Q: What is the target?

A: It is a probable Fe(2+)-trafficking protein from Pseudomonadota. The site spans helices and neighbouring loops.

Q: The target sequence is: MSRTIFCTFLQREADGQDFQLYPGELGKRIYNEISKEAWAQWQHKQTMLINEKKLSMMNPEHRKLLEQEMVQFLFEGKDVHIEGYTPPEKQ

The starting binder, a 117-residue nanobody, is: QVQLVESGGGLVQSGDSLRLSCTASGRTSDILSSGWYRQAPGKRRELVADIYRGGRTNYADSVKGRFTISRDNTKDTVYLQMNSLKPEDTAVYYCNAVLAPNFEEYWGKGTQVTVSS

Predicted complex (target, then binder):
């Protein structure tokens, strides 16, 4: 059963997550504000970051970096590329 | 959740080889990285090697060139091939997995590796 949410990342309505994937208050925010489509884009970006920065998932500092990058990407527009969307910051 | 079961430990002589296996069950599709840690008596647990879902590997300096981590996704199994073993490699070896999305860690019970001189 799908939920429709207003996705902060996409700036439009989209299908929300089926349940809270990420724990805690950040996880609640993701559940309420980040669509399945946006989450998939973050998963792709995460893979690129791990490879580019040669991160080890076994290193707590690297895991903390990834969480920071997640927040910046999903909620703060860092490195966002959405097909057919041009961010207004180049106004 | 994820359960991790190690096997392949034992007593060997200096210069010998040994292969450790770690088989995962449960939420195996969520595993981002798998790896091996070791802990010798009186020492801190240290990372030996890890393998990321995409295939990239990392090794501790003390084992580079001697140990190789690999993965068989059809068996949900990660291997540690340990060549040219030294007495300093004596430790309990633990399998570890880090899972998406919040990097939860899961550990095996460990397997003893003892290298006599």
């Amino acid at each position: 059963m799908s939920r429709t949410i207003f996705c902060t990342f996409l700036q439009r309505e989209a299908d929300g997550q089926d349940f809270q994937l990420y724990p805690g208050e950040l996880g609640k925010r993701i559940y309420n504000e980040i669509s399945k489509e946006a989450w998939a884009q973050w998963q792709h970006k995460q893979t690129m970051l791990i490879n580019e920065k040669k991160l080890s998932m076994m290193n707590p500092e690297h895991r903390k970096l990834l969480e920071q990058e997640m927040v910046q990407f999903l909620f703060e527009g860092k490195d966002v590329h959405i097909e057919g969307y041009t961010p207004p910051e180049k106004q | 959740q994820v359960q991790l079961v190690e096997s392949g430990g034992g007593l060997v002589q200096s210069g010998d080889s040994l292969r450790l296996s770690c088989t995962a069950s449960g939420r195996t599709s969520d595993i981002l990285s798998s790896g091996w840690y070791r802990q010798a008596p009186g020492k801190r647990r240290e990372l030996v090697a890890d393998i990321y879902r995409g295939g990239r590997t990392n090794y501790a300096d003390s084992v580079k060139g001697r140990f190789t981590i690999s993965r068989d996704n059809t068996k949900d199994t990660v291997y540690l091939q340990m060549n040219s073993l030294k007495p300093e490699d004596t430790a309990v070896y633990y399998c570890n997995a880090v899972l998406a999305p919040n990097f939860e860690e899961y550990w095996g019970k460990g397997t003893q590796v003892t290298v006599s001189s």

How do they meet?

A: All structures and outcomes here are computed, not measured, so real binding may differ. Numbering runs sequentially along each chain. Target Met57 touches binder Leu32, Ser33, Tyr52, Val98 and Phe103, while target Met58 reaches the nanobody's framework. The binder's CDR3 loop also meets target Tyr22, Trp39 and Arg63.

Q: Take that nanobody as the reference, the design to beat. Say whether editing its Ser33→Ala raises predicted binding.

A: It doesn't; predicted binding is about flat, and the edit is dropped. Both side chains rest against target Met57, suggesting that this CDR1 hydroxyl adds little.

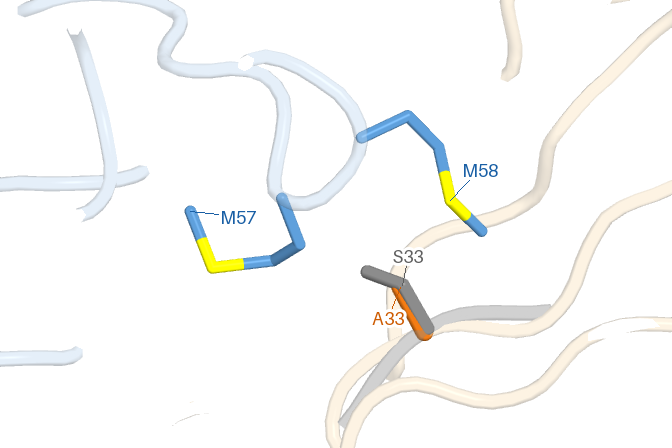
Binder Ser33→Ala, with the old side chain gray, the new one orange, and target Met57 and Met58 blue. Dashes in these pictures mark polar contacts in a single prediction; the description keeps to bonds found in a majority of the models.

Q: Quick check on Leu32→Ile, Gly35→Phe, Asp50→Asn and Asn96→Pro together: gain, loss, or wash?

A: A predicted loss. In the reference, binder Leu32 touches target Met57, and the other three lie by target Met58, with Asp50 also hydrogen-bonding to target Ser56. The variant cannot be placed reliably. Phenylalanine may crowd Met58, or proline may disturb the backbone, but no single edit can be blamed.

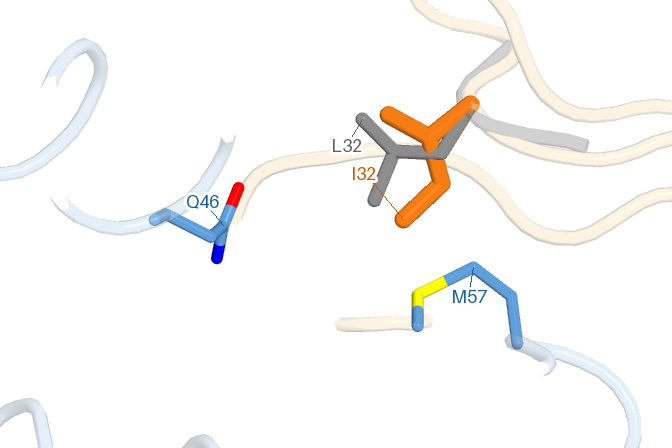
Leu32→Ile, overlaid on the reference pose, beside target Gln46 and Met57.

Q: Does Phe103→Gln give better predicted affinity than the reference has?

A: No, poorer predicted affinity. This CDR3 ring lies against target Met57, Arg63 and Leu66, and with glutamine the docking becomes uncertain. A polar amide probably suits that largely greasy patch less well.

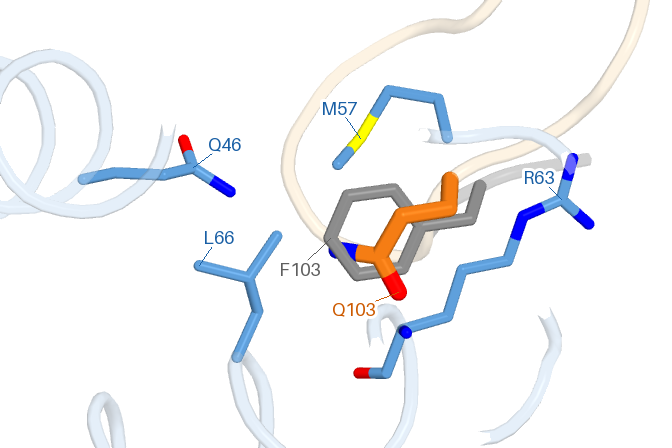
Phe103→Gln among target Gln46, Met57, Arg63 and Leu66.

Q: Say whether Leu32→Trp raises modelled binding.

A: It doesn't; the model has it falling. Leucine in CDR1 leans on target Met57, whereas the tryptophan design finds no dependable placement. The much larger indole may not fit there.

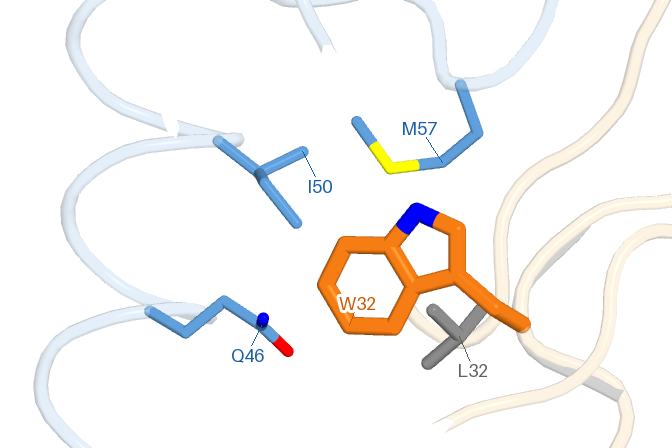
Leu32→Trp, overlaid on the reference pose, near target Gln46, Ile50 and Met57.

Q: Asn58→Tyr with Phe103→Asp: gain, loss, or wash?

A: A computed loss. Binder Asn58, in CDR2, has no steady partner, while aspartate puts a charge where Phe103 meets target Met57, Arg63 and Leu66. No trustworthy pose emerges, despite the nearby arginine. Losing hydrophobic cover would fit the glutamine result, though Tyr58 may contribute.

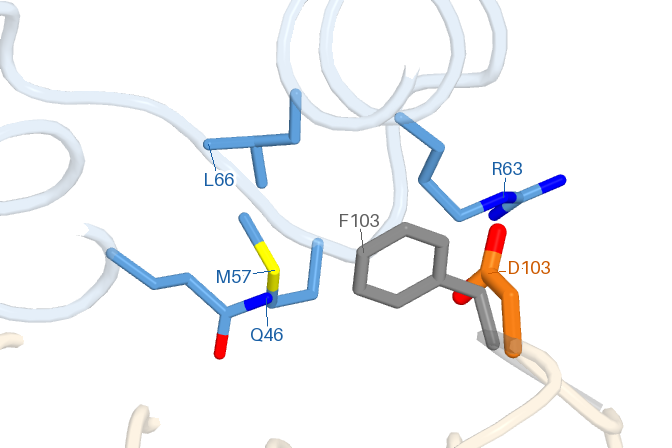
Phe103→Asp, overlaid on the reference pose, with target Met57, Arg63 and Leu66.

Q: Does Asn102→Thr improve on the reference's expected affinity?

A: Yes, expected affinity is better, and this design becomes the reference. Both residues sit in CDR3 against target Tyr22 and Pro23, so the contacts alone don't explain it. Threonine's methyl group may suit those rings, or its branching may steady the loop.

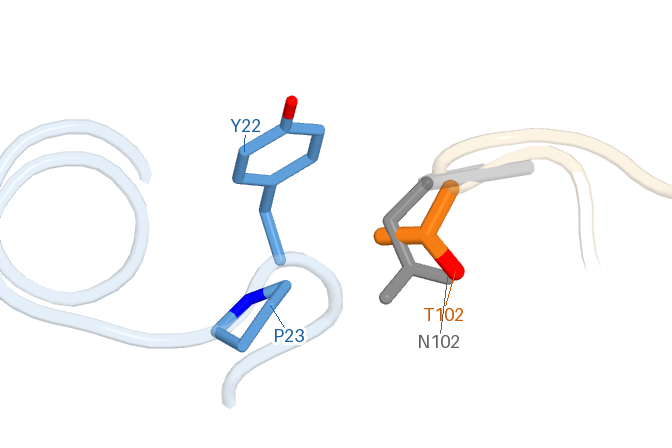
Asn102→Thr beside target Tyr22 and Pro23.

Q: With Thr102 kept, say whether Pro101→Ser raises predicted binding.

A: It doesn't; predicted binding drops sharply. The CDR3 proline nestles against target Tyr22 and Trp39, and serine leaves the pose unresolved. Proline stiffens loops and pairs well with aromatic rings, and this particular arrangement may depend on that.

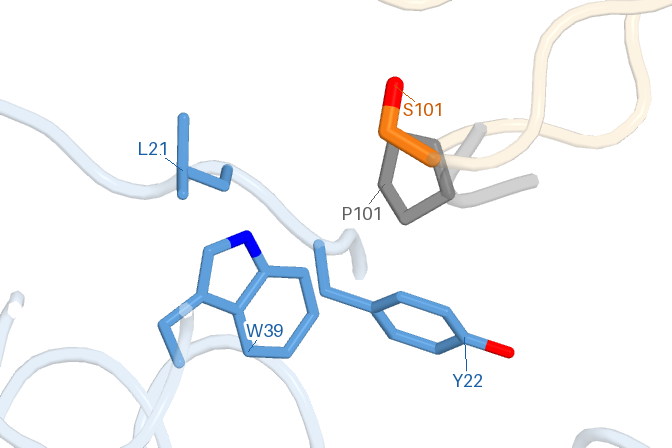
Pro101→Ser, overlaid on the reference pose, near target Leu21, Tyr22 and Trp39.

Q: Quick check on Ser33→Asp, Gly55→His, Thr102→Ser and Glu105→Asp: gain, loss, or wash?

A: A large predicted loss. Binder Gly55 has no regular contact, but Ser33 touches target Met57, Thr102 meets target Tyr22 and Pro23, and Glu105 touches target Met58 and forms a salt bridge with target Arg63. The new contacts are uncertain. Charge beside methionine, a missing methyl or a shorter reach to arginine could each matter.

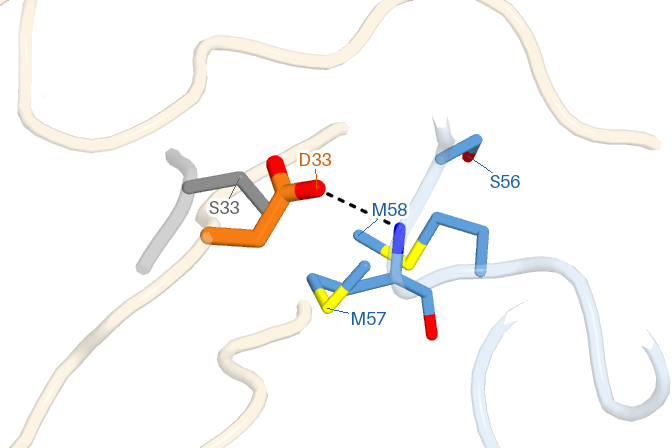
Ser33→Asp beside target Ser56, Met57 and Met58.

Q: Do Ser33→Ala, Ser34→Thr, Phe103→Leu and Glu104→Arg give better computed affinity than the reference has?

A: Yes, better computed affinity, and all four carry forward. Binder Leu103 keeps target Met57 and Arg63, trades Leu66 for Gln46, and adds a backbone hydrogen bond to Arg63. Binder residue 33 lets go of Met57, and residues 34 and 104 have no steady contact before or after.

Elsewhere, binder Leu32 gains target Ile50, binder Tyr52 hydrogen-bonds to the Met57 backbone, binder Arg53 switches from target Gln43 to Thr47, and binder Pro101 leaves target Tyr22. A smaller hydrophobe at 103 may let the interface resettle, but the credit belongs to the set.

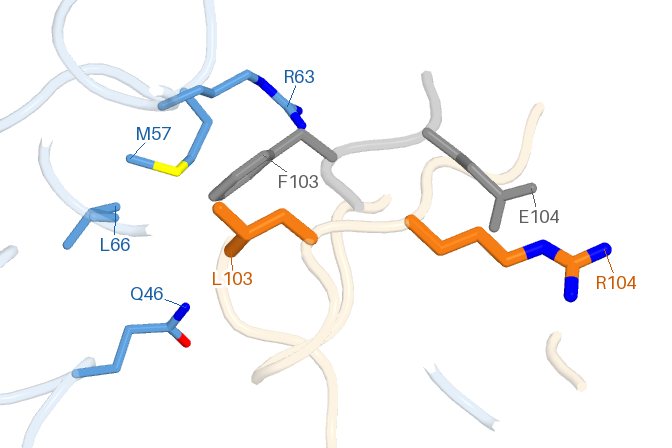
Phe103→Leu and Glu104→Arg with target Gln46, Met57, Arg63 and Leu66.

Q: Say whether Arg56→Tyr with Leu103→Tyr raises modelled binding.

A: It doesn't; modelled binding is far weaker. In CDR2, Arg56 lies along target Lys54 and hydrogen-bonds to the backbone of target Ile50 and Leu55. Tyrosine lacks arginine's several donors, and at 103 it adds bulk and a hydroxyl near target Met57. Either could hurt, and there is no reliable pose to consult.

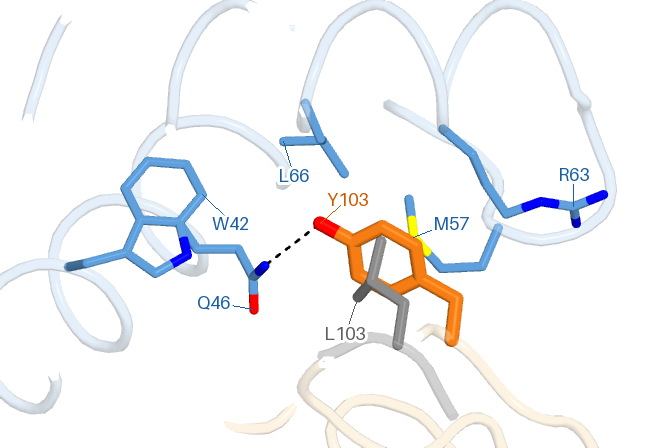
Leu103→Tyr among target Trp42, Gln46, Met57, Arg63 and Leu66.

Q: Pro101→Ser on the current reference: gain, loss, or wash?

A: A large computed loss. Here proline touches target Trp39, Trp42 and Gln43, and its backbone hydrogen-bonds to target Gln46. Serine retains only Trp39. Contacts appear at target Ser56, Met57 and Met58, but apparently don't compensate: binder Tyr52 and Arg56 also lose target Ile50, and binder Arg53 loses target Thr47.

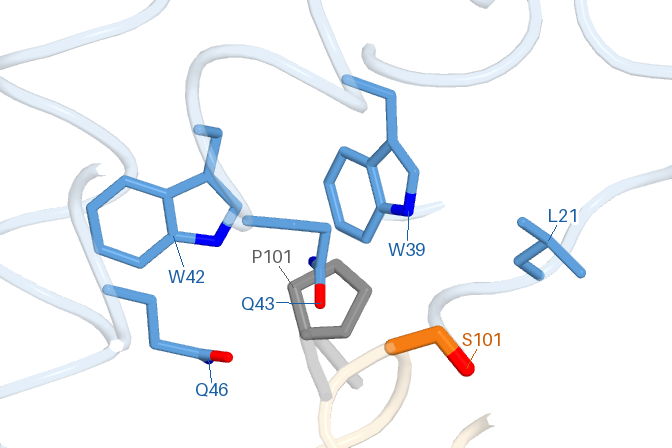
Pro101→Ser near target Trp39, Trp42, Gln43 and Gln46.

Q: Do Arg56→Ile, Val98→Gly, Pro101→His and Leu103→Phe improve predicted affinity?

A: No, predicted affinity is much poorer. Isoleucine cannot make arginine's hydrogen bonds to the target backbone, and glycine removes a side chain from target Met57. Histidine and phenylalanine enlarge residues that meet target Gln46. The complex is poorly defined, and these effects cannot be separated.

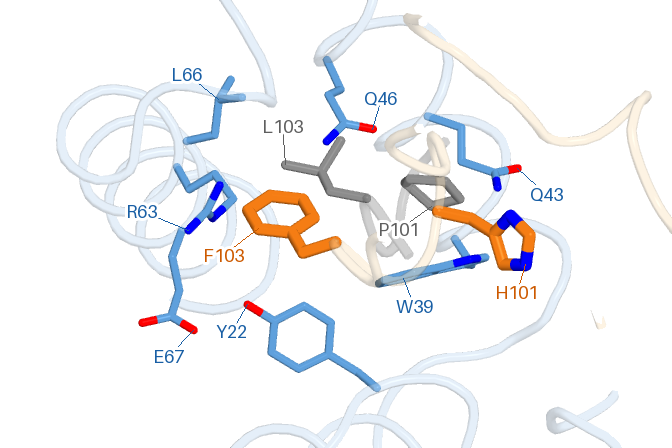
Leu103→Phe and Pro101→His with target Tyr22, Trp39, Gln46 and Arg63.

Q: Say whether Asp30→Phe with Leu103→Phe raises expected binding.

A: It doesn't; expected binding falls steeply. Asp30 in CDR1 hydrogen-bonds to target Gln43, which a phenyl ring cannot do, and no convincing pose remains. Phe103 is accommodated in earlier references, which casts suspicion on the edit at 30, although the space by target Gln46 and Met57 may now prefer leucine.

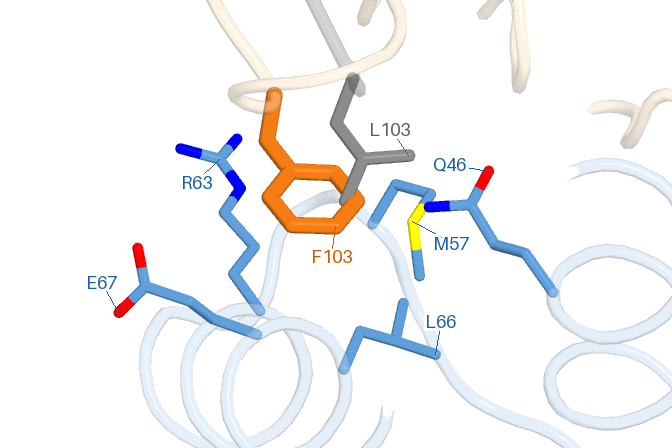
Leu103→Phe among target Gln46, Met57, Arg63, Leu66 and Glu67.

Q: Quick check on Gly54→Asp: gain, loss, or wash?

A: A heavy predicted loss. This CDR2 glycine has no consistent target contact and the variant's placement is unclear, so contacts offer no explanation. The loop may need a backbone turn that glycine adopts more easily.

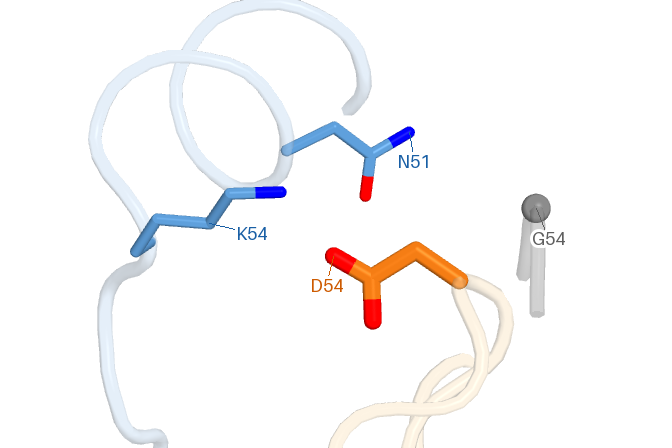
Binder Gly54→Asp near target Asn51 and Lys54.

Q: Do Tyr52→Gln and Pro101→Ser give better modelled affinity than the reference has?

A: Yes, far better modelled affinity, making this the reference. The pose shifts. In CDR2, Gln52 keeps tyrosine's hydrogen bond to the target Met57 backbone but rests on target Ser56 instead of Ile50 and Met57. Ser101 meets target Leu21 in place of proline's partners around Trp39. Binder Ala33 gains Met57, and binder Asp50 and Asn96 gain target Met58, while Leu103 gives up Met57 and its hydrogen bond to target Arg63.

Pro101→Ser alone fares far worse on the same background, so Gln52 makes the difference when serine is present. Perhaps the slimmer side chain permits a pose that suits serine. Its effect alongside proline is unknown.

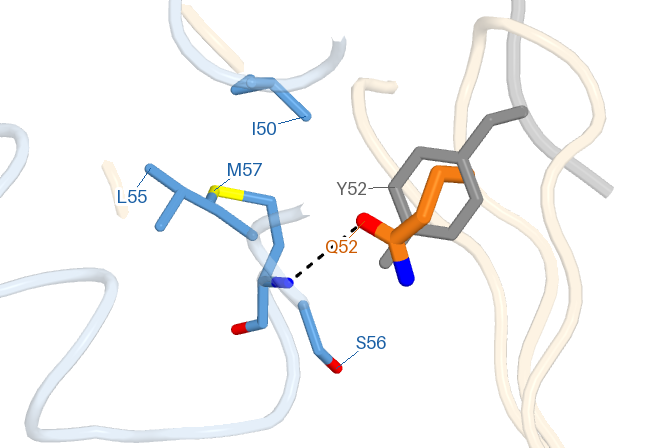
Tyr52→Gln beside target Ile50, Leu55, Ser56 and Met57.

Q: Say whether Thr34→Leu with Val98→Asp raises predicted binding.

A: It doesn't; predicted binding is much lower. Binder Thr34 only grazes target Met58, while Val98 in CDR3 presses against target Met57 and Arg63. The variant has no well-supported pose. Burying a charge against methionine is a plausible cause, though the larger leucine could also disturb the fit.

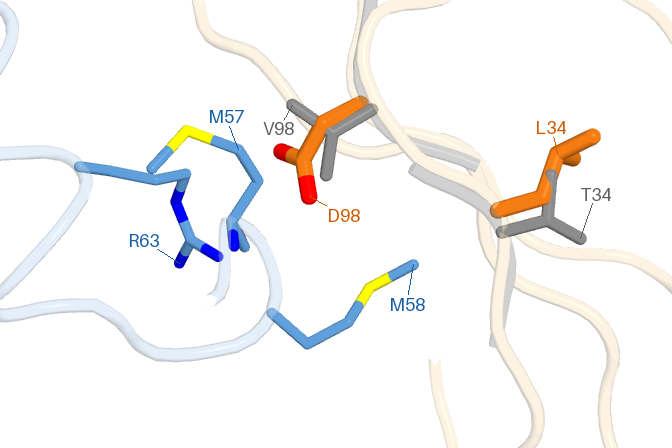
Val98→Asp and Thr34→Leu with target Met57, Met58 and Arg63.

Q: Which design comes out best overall?

A: The one carrying Ser33→Ala, Ser34→Thr, Tyr52→Gln, Pro101→Ser, Asn102→Thr, Phe103→Leu and Glu104→Arg. It is predicted to bind far better than the start, with a confidently modelled interface.

Its sequence is: QVQLVESGGGLVQSGDSLRLSCTASGRTSDILATGWYRQAPGKRRELVADIQRGGRTNYADSVKGRFTISRDNTKDTVYLQMNSLKPEDTAVYYCNAVLASTLREYWGKGTQVTVSS

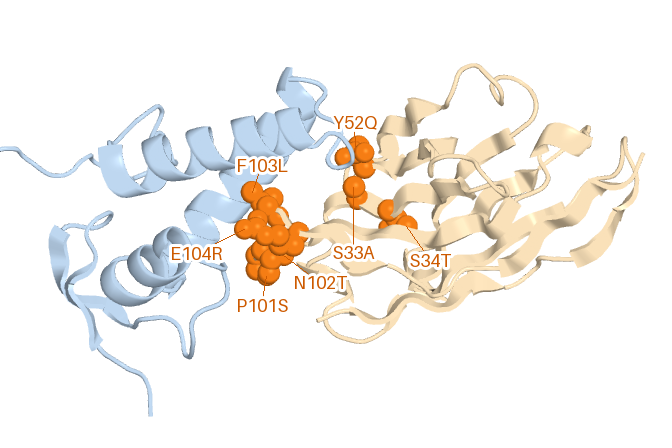
The whole final complex, with the target pale blue, the binder pale orange and the changed side chains as orange spheres.

Q: What does this target want from a binder?

A: The predictions favor close, mostly nonpolar cover for its two methionines. Binder Leu32, Ala33 and Val98 surround target Met57, while binder Leu47, Asp50 and Asn96 meet target Met58. Around these they favor polar anchors: binder Gln52 and Arg56 hydrogen-bonding to the target backbone, Arg53 to target Thr47, and Glu105 pairing with target Arg63.

In CDR3, they favor threonine at 102 against target Pro23 and a hydrophobe at 103, where leucine ends up by target Tyr22, Leu66 and Glu67. Binder positions 52 and 101 are best chosen together: proline with Tyr52, or, better, serine with Gln52.

They disfavor tryptophan at binder position 32, aspartate at 54 and glutamine at 103. Less certainly, because those edits come in groups, they argue against aspartate at 33, 98 or 103 and against replacing Asp30 or Arg56.